Student: The target is an EthD family reductase from Rhodocyclales, possibly just one domain of it: MIKVTVMYPYVFGSRFDSEYYLCRHVPMVKKLLGDDLKRIDVDFGLVVDGCMQPEFSVMGHLHFESVEAFKASFGPHADMIQGDIQNYTDLIPKLQVSEIRALV

The binder is a nanobody, numbered sequentially along its chain, that starts as: QVQLVESGGGLVQAGGSLRLSCTASGYPFSSYLLAWYRQAPGKERELVAAISSKGKTTYADSVKGRFTISRDNTKNTVSLQMDSLKPEDTAVYYCNANFLDLDDLKFKDFWGQGTQVTVSS

Structure prediction before any mutation:
């Protein structure tokens, strides 16, 4: 099981439309990817010590069986999914693929 | 490699118009999110306008109704029509293209060298 994390850097004054992202973008992605998308979580960055902004304002975590499953599922829909980003943000996201490991 | 070349900048009087153009070479232009950003001296770079591969547009509030972004995939160009220019629009304008590269699983972004726009009062 792997996780694809899409991270939106914190930038002062940047636009992020949380309602569009949660109510329009994420449901569209779930529909397009279907059963290949095993889980999706969305995190919003917190200010922890009162004077530091989070490095990332928003993170989407998408779970797939494997990297190959991700590429095969996402590839045909890449244009539609990526093209929708401008509807909720002017940020250029970062991406990391990770292996999910359970703690014993 | 993607290369982006801007043109159309210059000096204009307030209330005037300019049209910026950006031509891309390299990978197919039709798949990219295309944008114009600007940076005034002492300020951070800000988004001005963006256009998706499907033609959906987004504008900064400060330029909405005055600027129009368009793309021509047959000529590999993105353009910014700037009308009713104000001194506050003075900046270096940058063309940007970006996409997720499925070979290395990274978002790639490409920037032009910038073109100066100066609006005199």
């Amino acid at each position: 099981m792997i996780k694809v994390t899409v991270m939106y850097p914190y930038v002062f004054g940047s636009r992020f439309d949380s309602e569009y992202y949660l109510c329009r973008h994420v449901p569209m992605v779930k529909k397009l990817l279907g059963d290949d998308l095993k889980r999706i979580d969305v995190d919003f960055g917190l200010v922890v010590d009162g004077c530091m902004q989070p490095e990332f304002s928003v993170m989407g975590h998408l779970h797939f069986e494997s990297v190959e499953a991700f590429k095969a599922s996402f590839g045909p829909h890449a244009d539609m999914i990526q093209g929708d980003i401008q509807n909720y943000t002017d940020l250029i996201p970062k991406l990391q693929v990770s292996e999910i490991r359970a703690l014993v | 490699q993607v290369q982006l070349v801007e043109s159309g900048g210059g000096l204009v009087q307030a209330g005037g118009s300019l049209r910026l153009s950006c031509t891309a070479s390299g990978y197919p232009f039709s798949s990219y999110l295309l944008a114009w950003y600007r940076q005034a001296p002492g300020k951070e770079r800000e988004l001005v306008a963006a256009i998706s591969s499907k033609g959906k547009t987004t504008y900064a509030d400060s330029v909405k109704g005055r600027f129009t972004i368009s793309r021509d995939n047959t000529k590999n160009t993105v353009s910014l029509q700037m009308d009713s220019l104000k001194p506050e629009d003075t900046a270096v304008y940058y063309c940007n293209a970006n996409f997720l590269d499925l070979d290395d699983l990274k978002f790639k972004d490409f920037w032009g060298q910038g073109t100066q726009v100066t609006v005199s009062s």

How does it sit on the target?

Tutor: The calculation finds no reliable pose for it. All the structures and binding effects here are computed, not measured, and may be mistaken.

Student: The first candidate has S53M in CDR2 and D109Y in CDR3. What happens?

Tutor: Without a pose, neither old residue has a known partner. The pair is predicted to strengthen binding and is kept. Met53 lies against target Asp79 and hydrogen-bonds to it through the backbone, while Tyr109 rests on target Ile92. Either mutation could be responsible.

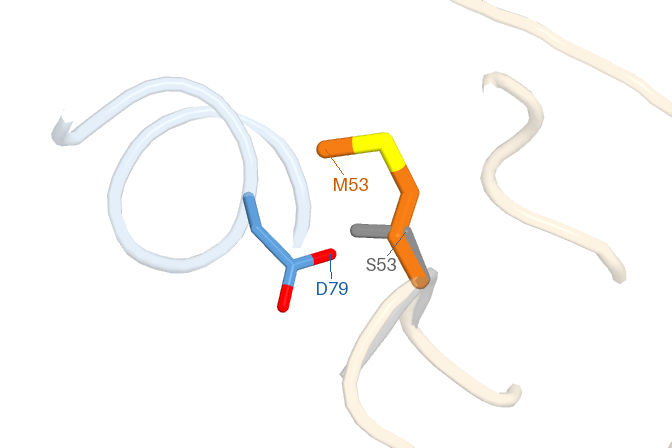
S53M near target Asp79, with the old binder laid onto the new pose, the old side chain gray, the new one orange and target residues blue. Only one of the repeated predictions is pictured each time, with dashes for its possible hydrogen bonds; the text follows the consensus of the predictions, so the two can differ.

Student: What about adding L33V in CDR1, with N98L, F99L and K108L in CDR3?

Tutor: Leu33 touches target Asp79, Gln82 and Gly83, Phe99 grazes Gln82, and Asn98 and Lys108 have no lasting partner. The calculation favors the set, so it carries forward. Val33 retains Gln82 and Gly83, Leu99 still grazes Gln82, and Leu108 stays unengaged. Leu98 now meets target Ile85, and binder Leu102 reaches target Phe70. The added nonpolar contact may explain the gain.

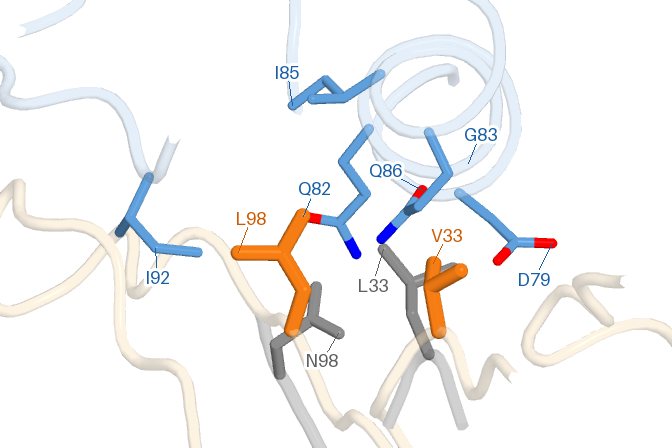
L33V and N98L with target Asp79, Gln82, Gly83, Ile85, Gln86 and Ile92.

Student: And L105D, in CDR3?

Tutor: Leu105 leans on target Lys71. Aspartate is predicted to weaken binding greatly, and no reliable pose remains. An acid beside a lysine sounds attractive, but leucine probably uses the lysine's hydrocarbon stem, in nonpolar surroundings where a charge is costly to bury.

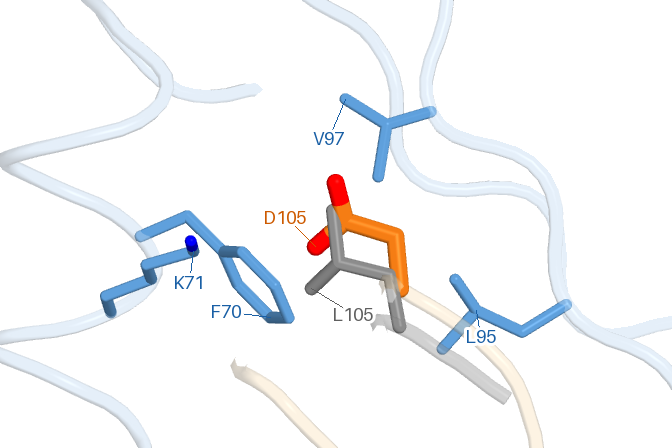
L105D with target Phe70, Lys71, Leu95 and Val97.

Student: What if L98N restores the original residue there?

Tutor: Leu98 sits against target Ile85. The reversal is disfavored by the calculation. Asn98 leaves Ile85 and only brushes target Gln82 and Gln86. This isolates one of the earlier mutations and suggests that a nonpolar side chain earns its place here.

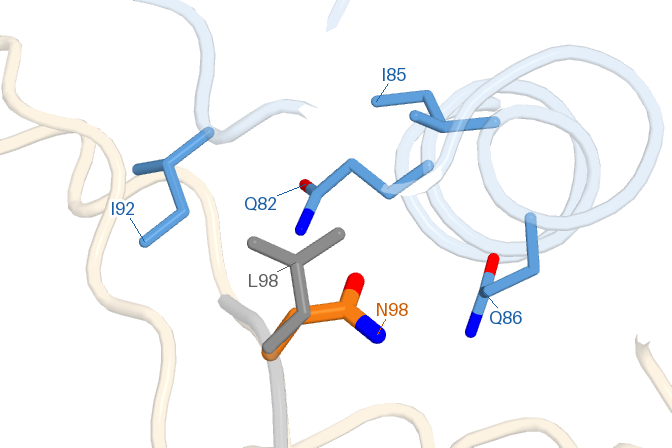
L98N with target Gln82, Ile85, Gln86 and Ile92.

Student: How does Y109N fare?

Tutor: Tyr109 rests on target Ile92. Asparagine is predicted to strengthen binding greatly, giving a new best design so far. It still touches Ile92, and the differences lie elsewhere. Binder Leu47 gains a backbone hydrogen bond to target Asp90, Thr58 meets target Gln86, and Leu105 meets target Phe70, although binder Phe107 loses target Val6. Perhaps the smaller side chain lets the whole nanobody settle better.

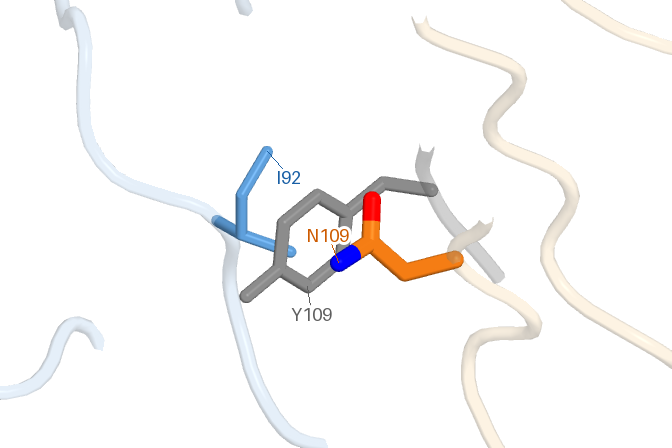
Y109N beside target Ile92.

Student: Next come T58S in CDR2 and L105F.

Tutor: Thr58 touches target Gln86 and Asn87, hydrogen-bonding to the latter, and Leu105 contacts target Phe70, Lys71 and Val97. The calculation strongly disfavors this pair. Phe105 adds target Val67, but Ser58 hardly reaches Asn87. Binder Leu47 and Leu102 lose their backbone bonds to target Asp90 and Lys71, and binder Trp111 leaves target Ile92. The ring may displace the binder, or threonine's methyl group may be missed.

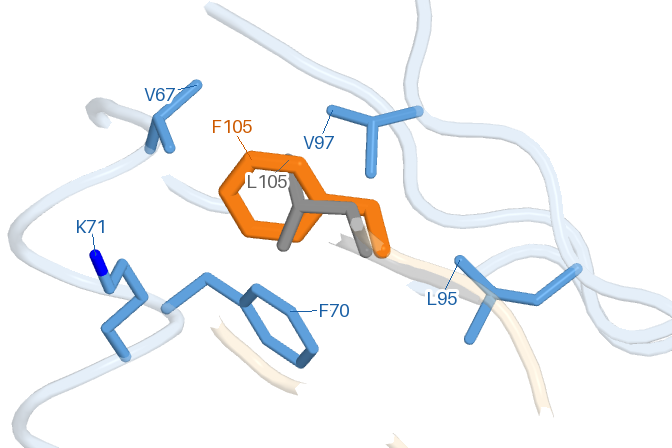
L105F with target Val67, Phe70, Lys71, Leu95 and Val97.

Student: What do S52K and K54Y in CDR2 do, together with L100S and F107K in CDR3?

Tutor: Ser52 and the Lys54 backbone hydrogen-bond to target Asp79. Leu100 touches target Phe74 and Leu95 and bonds to Gln82 through its backbone, while Phe107 covers target Ile85, Pro93, Lys94 and Leu95. Binding is predicted to weaken sharply, with no dependable pose. Putting polar groups on that largely hydrophobic surface is a likely cause, though the CDR2 mutations could contribute.

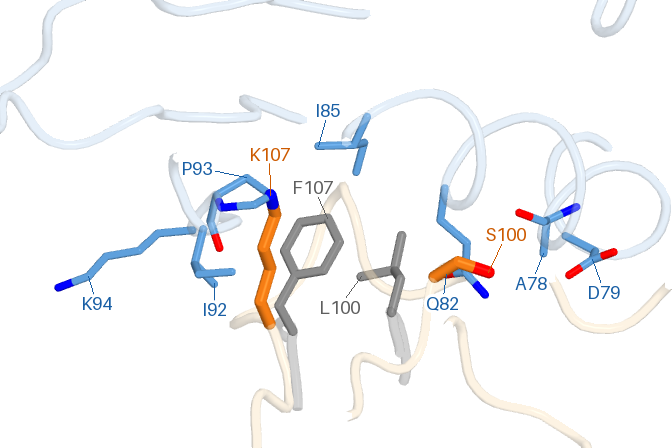
F107K and L100S, laid onto the earlier design's pose, with target Ala78, Asp79, Gln82, Ile85, Ile92, Pro93 and Lys94.

Student: Suppose T58S is paired with A50N, also in CDR2?

Tutor: Ala50 lies against target Gln86, and Thr58 holds Gln86 and Asn87. This candidate is disfavored by the calculation. Asn50 hydrogen-bonds to Gln86 and the backbone of target Gly83, and binder Asn96 also bonds to Gln86. But Ser58 only skims Asn87, binder Tyr37 and Leu47 lose target Asp90, and Leu105 loses target Phe70. The new hydrogen bonds apparently fail to repay those losses.

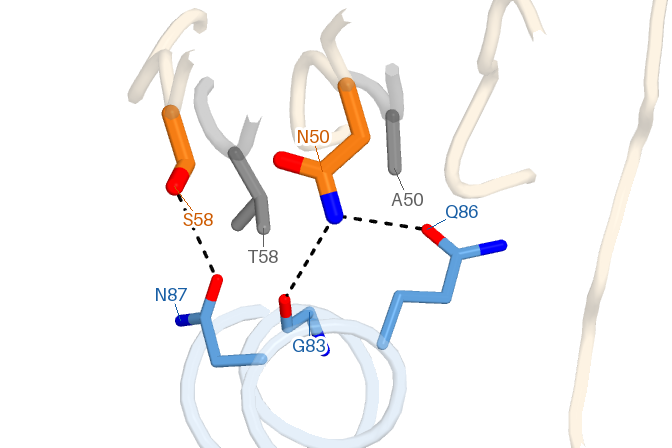
T58S and A50N with target Gly83, Gln86 and Asn87.

Student: In CDR1, what about S31G with V33L?

Tutor: Ser31 grazes target Gln82, and Val33 contacts Gln82 and Gly83. Together the mutations are predicted to weaken binding. Gly31 has no stable partner, and Leu33 keeps only Gly83. Binder Leu47, Thr58 and Phe107 also lose contacts with target Asp90, Asn87 and Ile85, respectively. The longer leucine may hold the surfaces apart, but glycine's share is unknown.

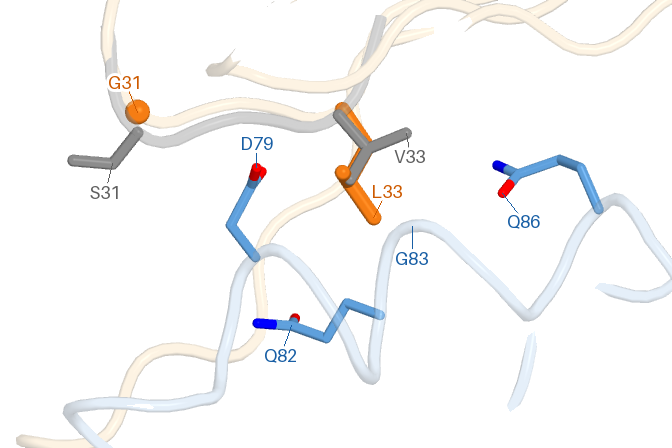
V33L and S31G with target Asp79, Gln82, Gly83 and Gln86.

Student: Now take K54N, L99S, F107L and N109Y.

Tutor: Lys54 engages target Asp79, Leu99 brushes Gln82, Phe107 spans Ile85 and Pro93 through Leu95, and Asn109 touches Ile92. The calculation heavily disfavors the combination and cannot place it with confidence. Tyrosine has already compared poorly with asparagine at 109, and leucine may cover less of the patch than Phe107 does, but neither is isolated here.

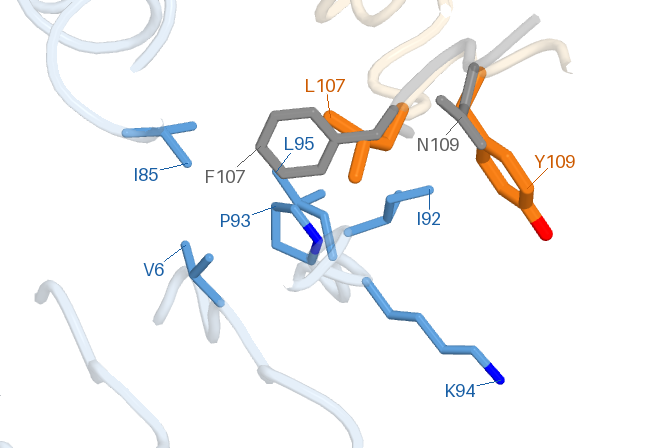
F107L and N109Y with target Val6, Ile85, Ile92, Pro93, Lys94 and Leu95.

Student: And L100H with L102W, both in CDR3?

Tutor: Leu100 sits on target Phe74 and Leu95, and Leu102 on Phe70 and Phe74, with backbone bonds to Gln82 and Lys71, respectively. These mutations are predicted to weaken binding severely, and the pose becomes uncertain. Histidine may be too polar for the patch, tryptophan too large, or both.

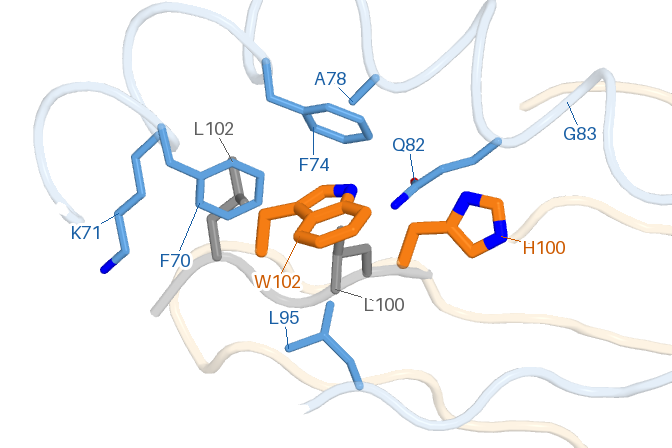
L102W and L100H with target Phe70, Lys71, Phe74, Ala78, Gln82, Gly83 and Leu95.

Student: What comes of V33E and L100F?

Tutor: Val33 meets target Gln82 and Gly83, and Leu100 meets Phe74 and Leu95. The pair is strongly disfavored by the calculation. Phe100 adds target Phe70, and binder Leu102 and Asp103 gain contacts with target Lys71. However, Glu33 loses Gly83, binder Ser52 and Lys54 lose their bonds to target Asp79, and Leu47 loses its bond to Asp90. Glutamate might repel Asp79, or the ring might tilt the binder.

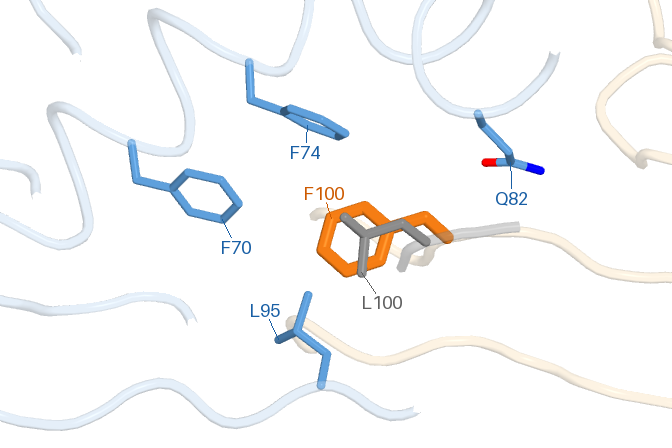
L100F with target Phe70, Phe74, Gln82 and Leu95.

Student: How about K54R, L100N, L105W and N109S?

Tutor: On the target, Lys54 contacts Asp79; Leu100 contacts Phe74, Gln82 and Leu95; Leu105 contacts Phe70, Lys71 and Val97; and Asn109 contacts Ile92. The set is predicted to weaken binding greatly and has no trustworthy pose. A polar residue at 100 and a bulky one at 105 are plausible causes.

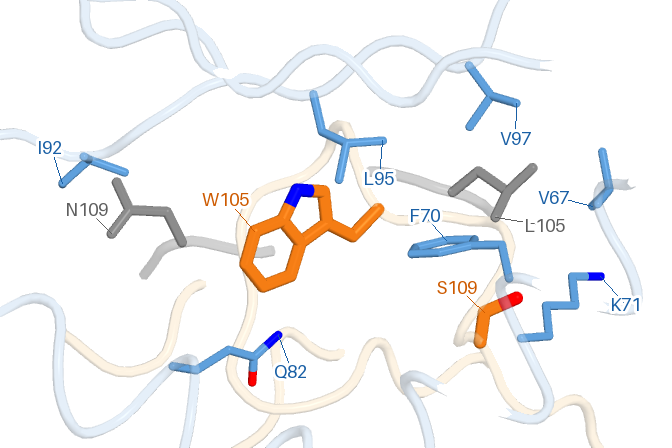
L105W and N109S with target Val67, Phe70, Lys71, Gln82, Ile92, Leu95 and Val97.

Student: What does L102D do alone?

Tutor: Leu102 lies against target Phe70 and Phe74, its backbone bonded to Lys71. The calculation strongly disfavors aspartate, and the pose is no longer reliable. As at 105, a nearby lysine does not seem to compensate for putting a charge against nonpolar surface.

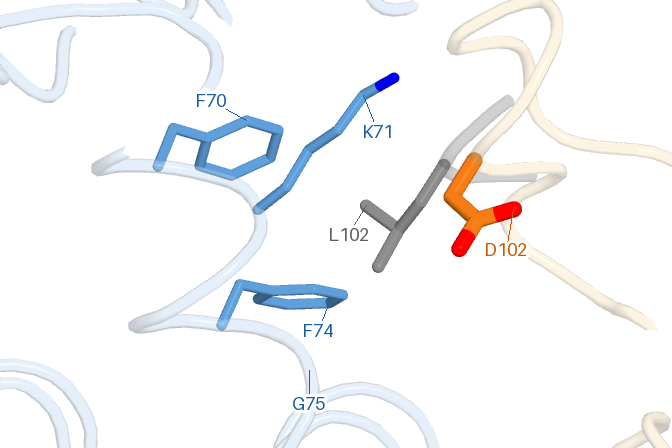
L102D with target Phe70, Lys71, Phe74 and Gly75.

Student: Back in CDR2, what about M53G and K54S?

Tutor: Met53 and Lys54 both lean on target Asp79 and bond to it through their backbones. The replacements are predicted to strengthen binding, so this becomes the best design so far. Both backbone bonds survive, and Ser54 adds a side-chain bond to Asp79. Binder Ser31 gains a backbone bond to target Gln82, and Phe107 regains target Val6. Small residues may let the loop fit more closely around the carboxylate.

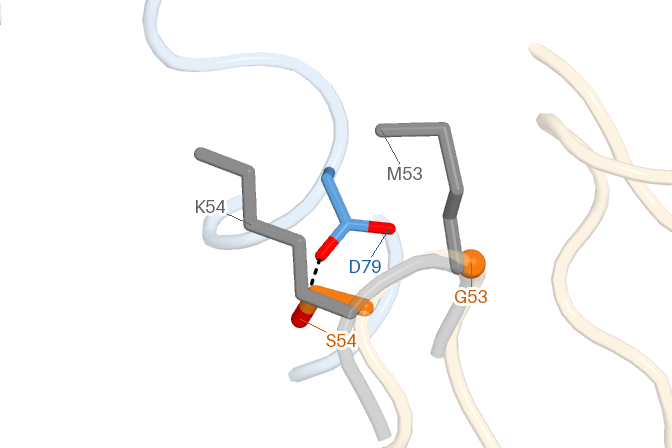
K54S and M53G beside target Asp79.

Student: And S54G on top of that?

Tutor: Ser54 bonds to target Asp79 through both backbone and hydroxyl. Predicted binding is essentially unchanged, and serine stays. Gly54 keeps the backbone bond, which suggests the hydroxyl contributes little.

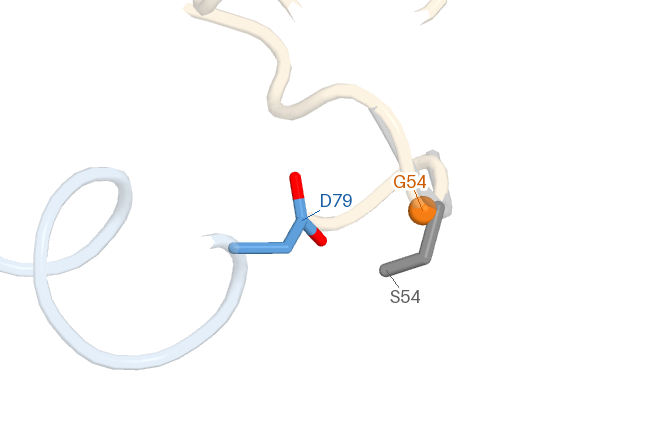
S54G beside target Asp79.

Student: What happens with L99I and L102I?

Tutor: Leu99 skims target Gln82, while Leu102 contacts Phe70 and Phe74 and bonds to Lys71. The calculation disfavors the isoleucines. Ile99 behaves much as before. Ile102 touches Lys71 and Phe74 but loses Phe70 and the backbone bond, and binder Ser52 loses its bond to target Asp79. Branching closer to the backbone probably fits less well at 102, though both positions change.

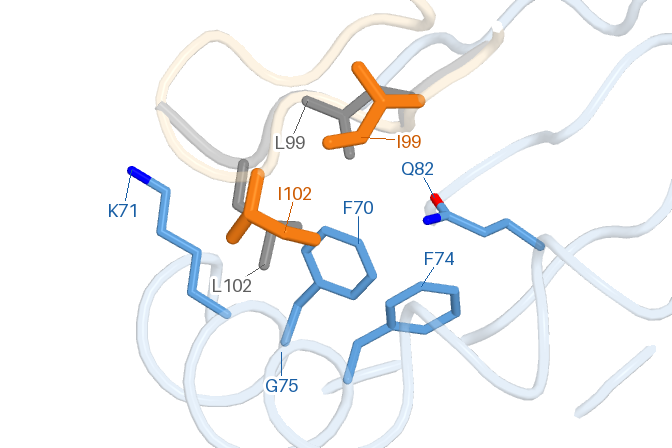
L102I and L99I with target Phe70, Lys71, Phe74, Gly75 and Gln82.

Student: And F29L, in CDR1?

Tutor: Phe29 makes no persistent contact with the target. The calculation has no real preference, so phenylalanine remains. Leu29 is equally unengaged, as fits a position outside the interface.

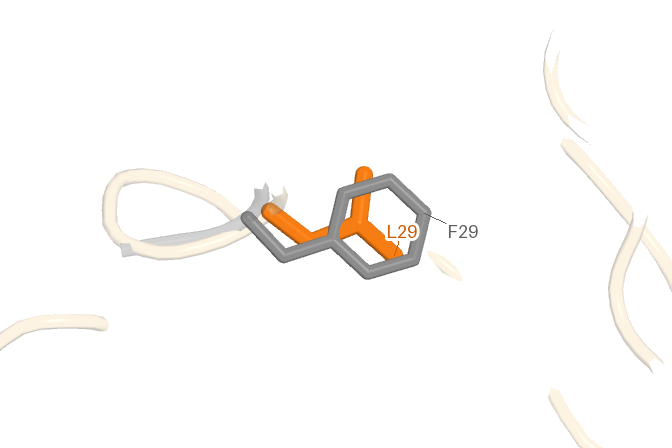
F29L, with no target residue close enough to draw.

Student: Which design comes out best overall?

Tutor: The candidate that introduces M53G and K54S. Relative to the start it carries L33V, S53G, K54S, N98L, F99L, K108L and D109N. It has a confidently modelled interface and is predicted to bind far more strongly.

Its sequence is: QVQLVESGGGLVQAGGSLRLSCTASGYPFSSYVLAWYRQAPGKERELVAAISGSGKTTYADSVKGRFTISRDNTKNTVSLQMDSLKPEDTAVYYCNALLLDLDDLKFLNFWGQGTQVTVSS

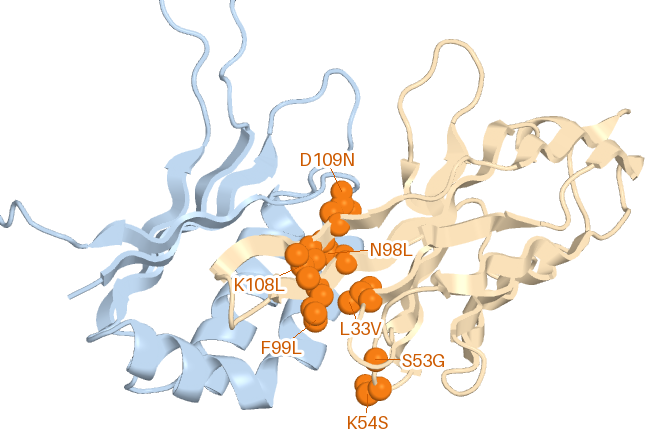
The final complex, with the target pale blue, the binder pale orange and side chains that differ from the start as orange spheres.

Student: So what does this target want from a binder?

Tutor: The predictions favor hydrophobic CDR3 side chains of the right shape: leucines at 100, 102 and 105 over target Phe70, Phe74, Leu95 and Val97, and Phe107 over target Val6, Ile85 and Pro93 through Leu95. They prefer asparagine to tyrosine at 109, beside target Ile92. Leucine also beats asparagine at 98, although it is not among the final contacts.

Around that core, they favor small residues at 52 to 54, offering target Asp79 mainly backbone hydrogen bonds, and a compact Val33 against target Gln82. Ala50 and Thr58 meet target Gln86, with Thr58 also bonding to Asn87. The framework takes part too: binder Tyr37 and Leu47 contact target Asp90, Glu44 contacts Gly13, and Trp111 contacts Ile92.

The clearest thing to avoid is aspartate at 102 or 105. Polar residues at 100 or 107, rings in place of the core leucines, and serine at 58 also appear in disfavored candidates, though always alongside other mutations. A new local contact tends not to be favored when it comes with lost hydrogen bonds to target Asp79 or Asp90.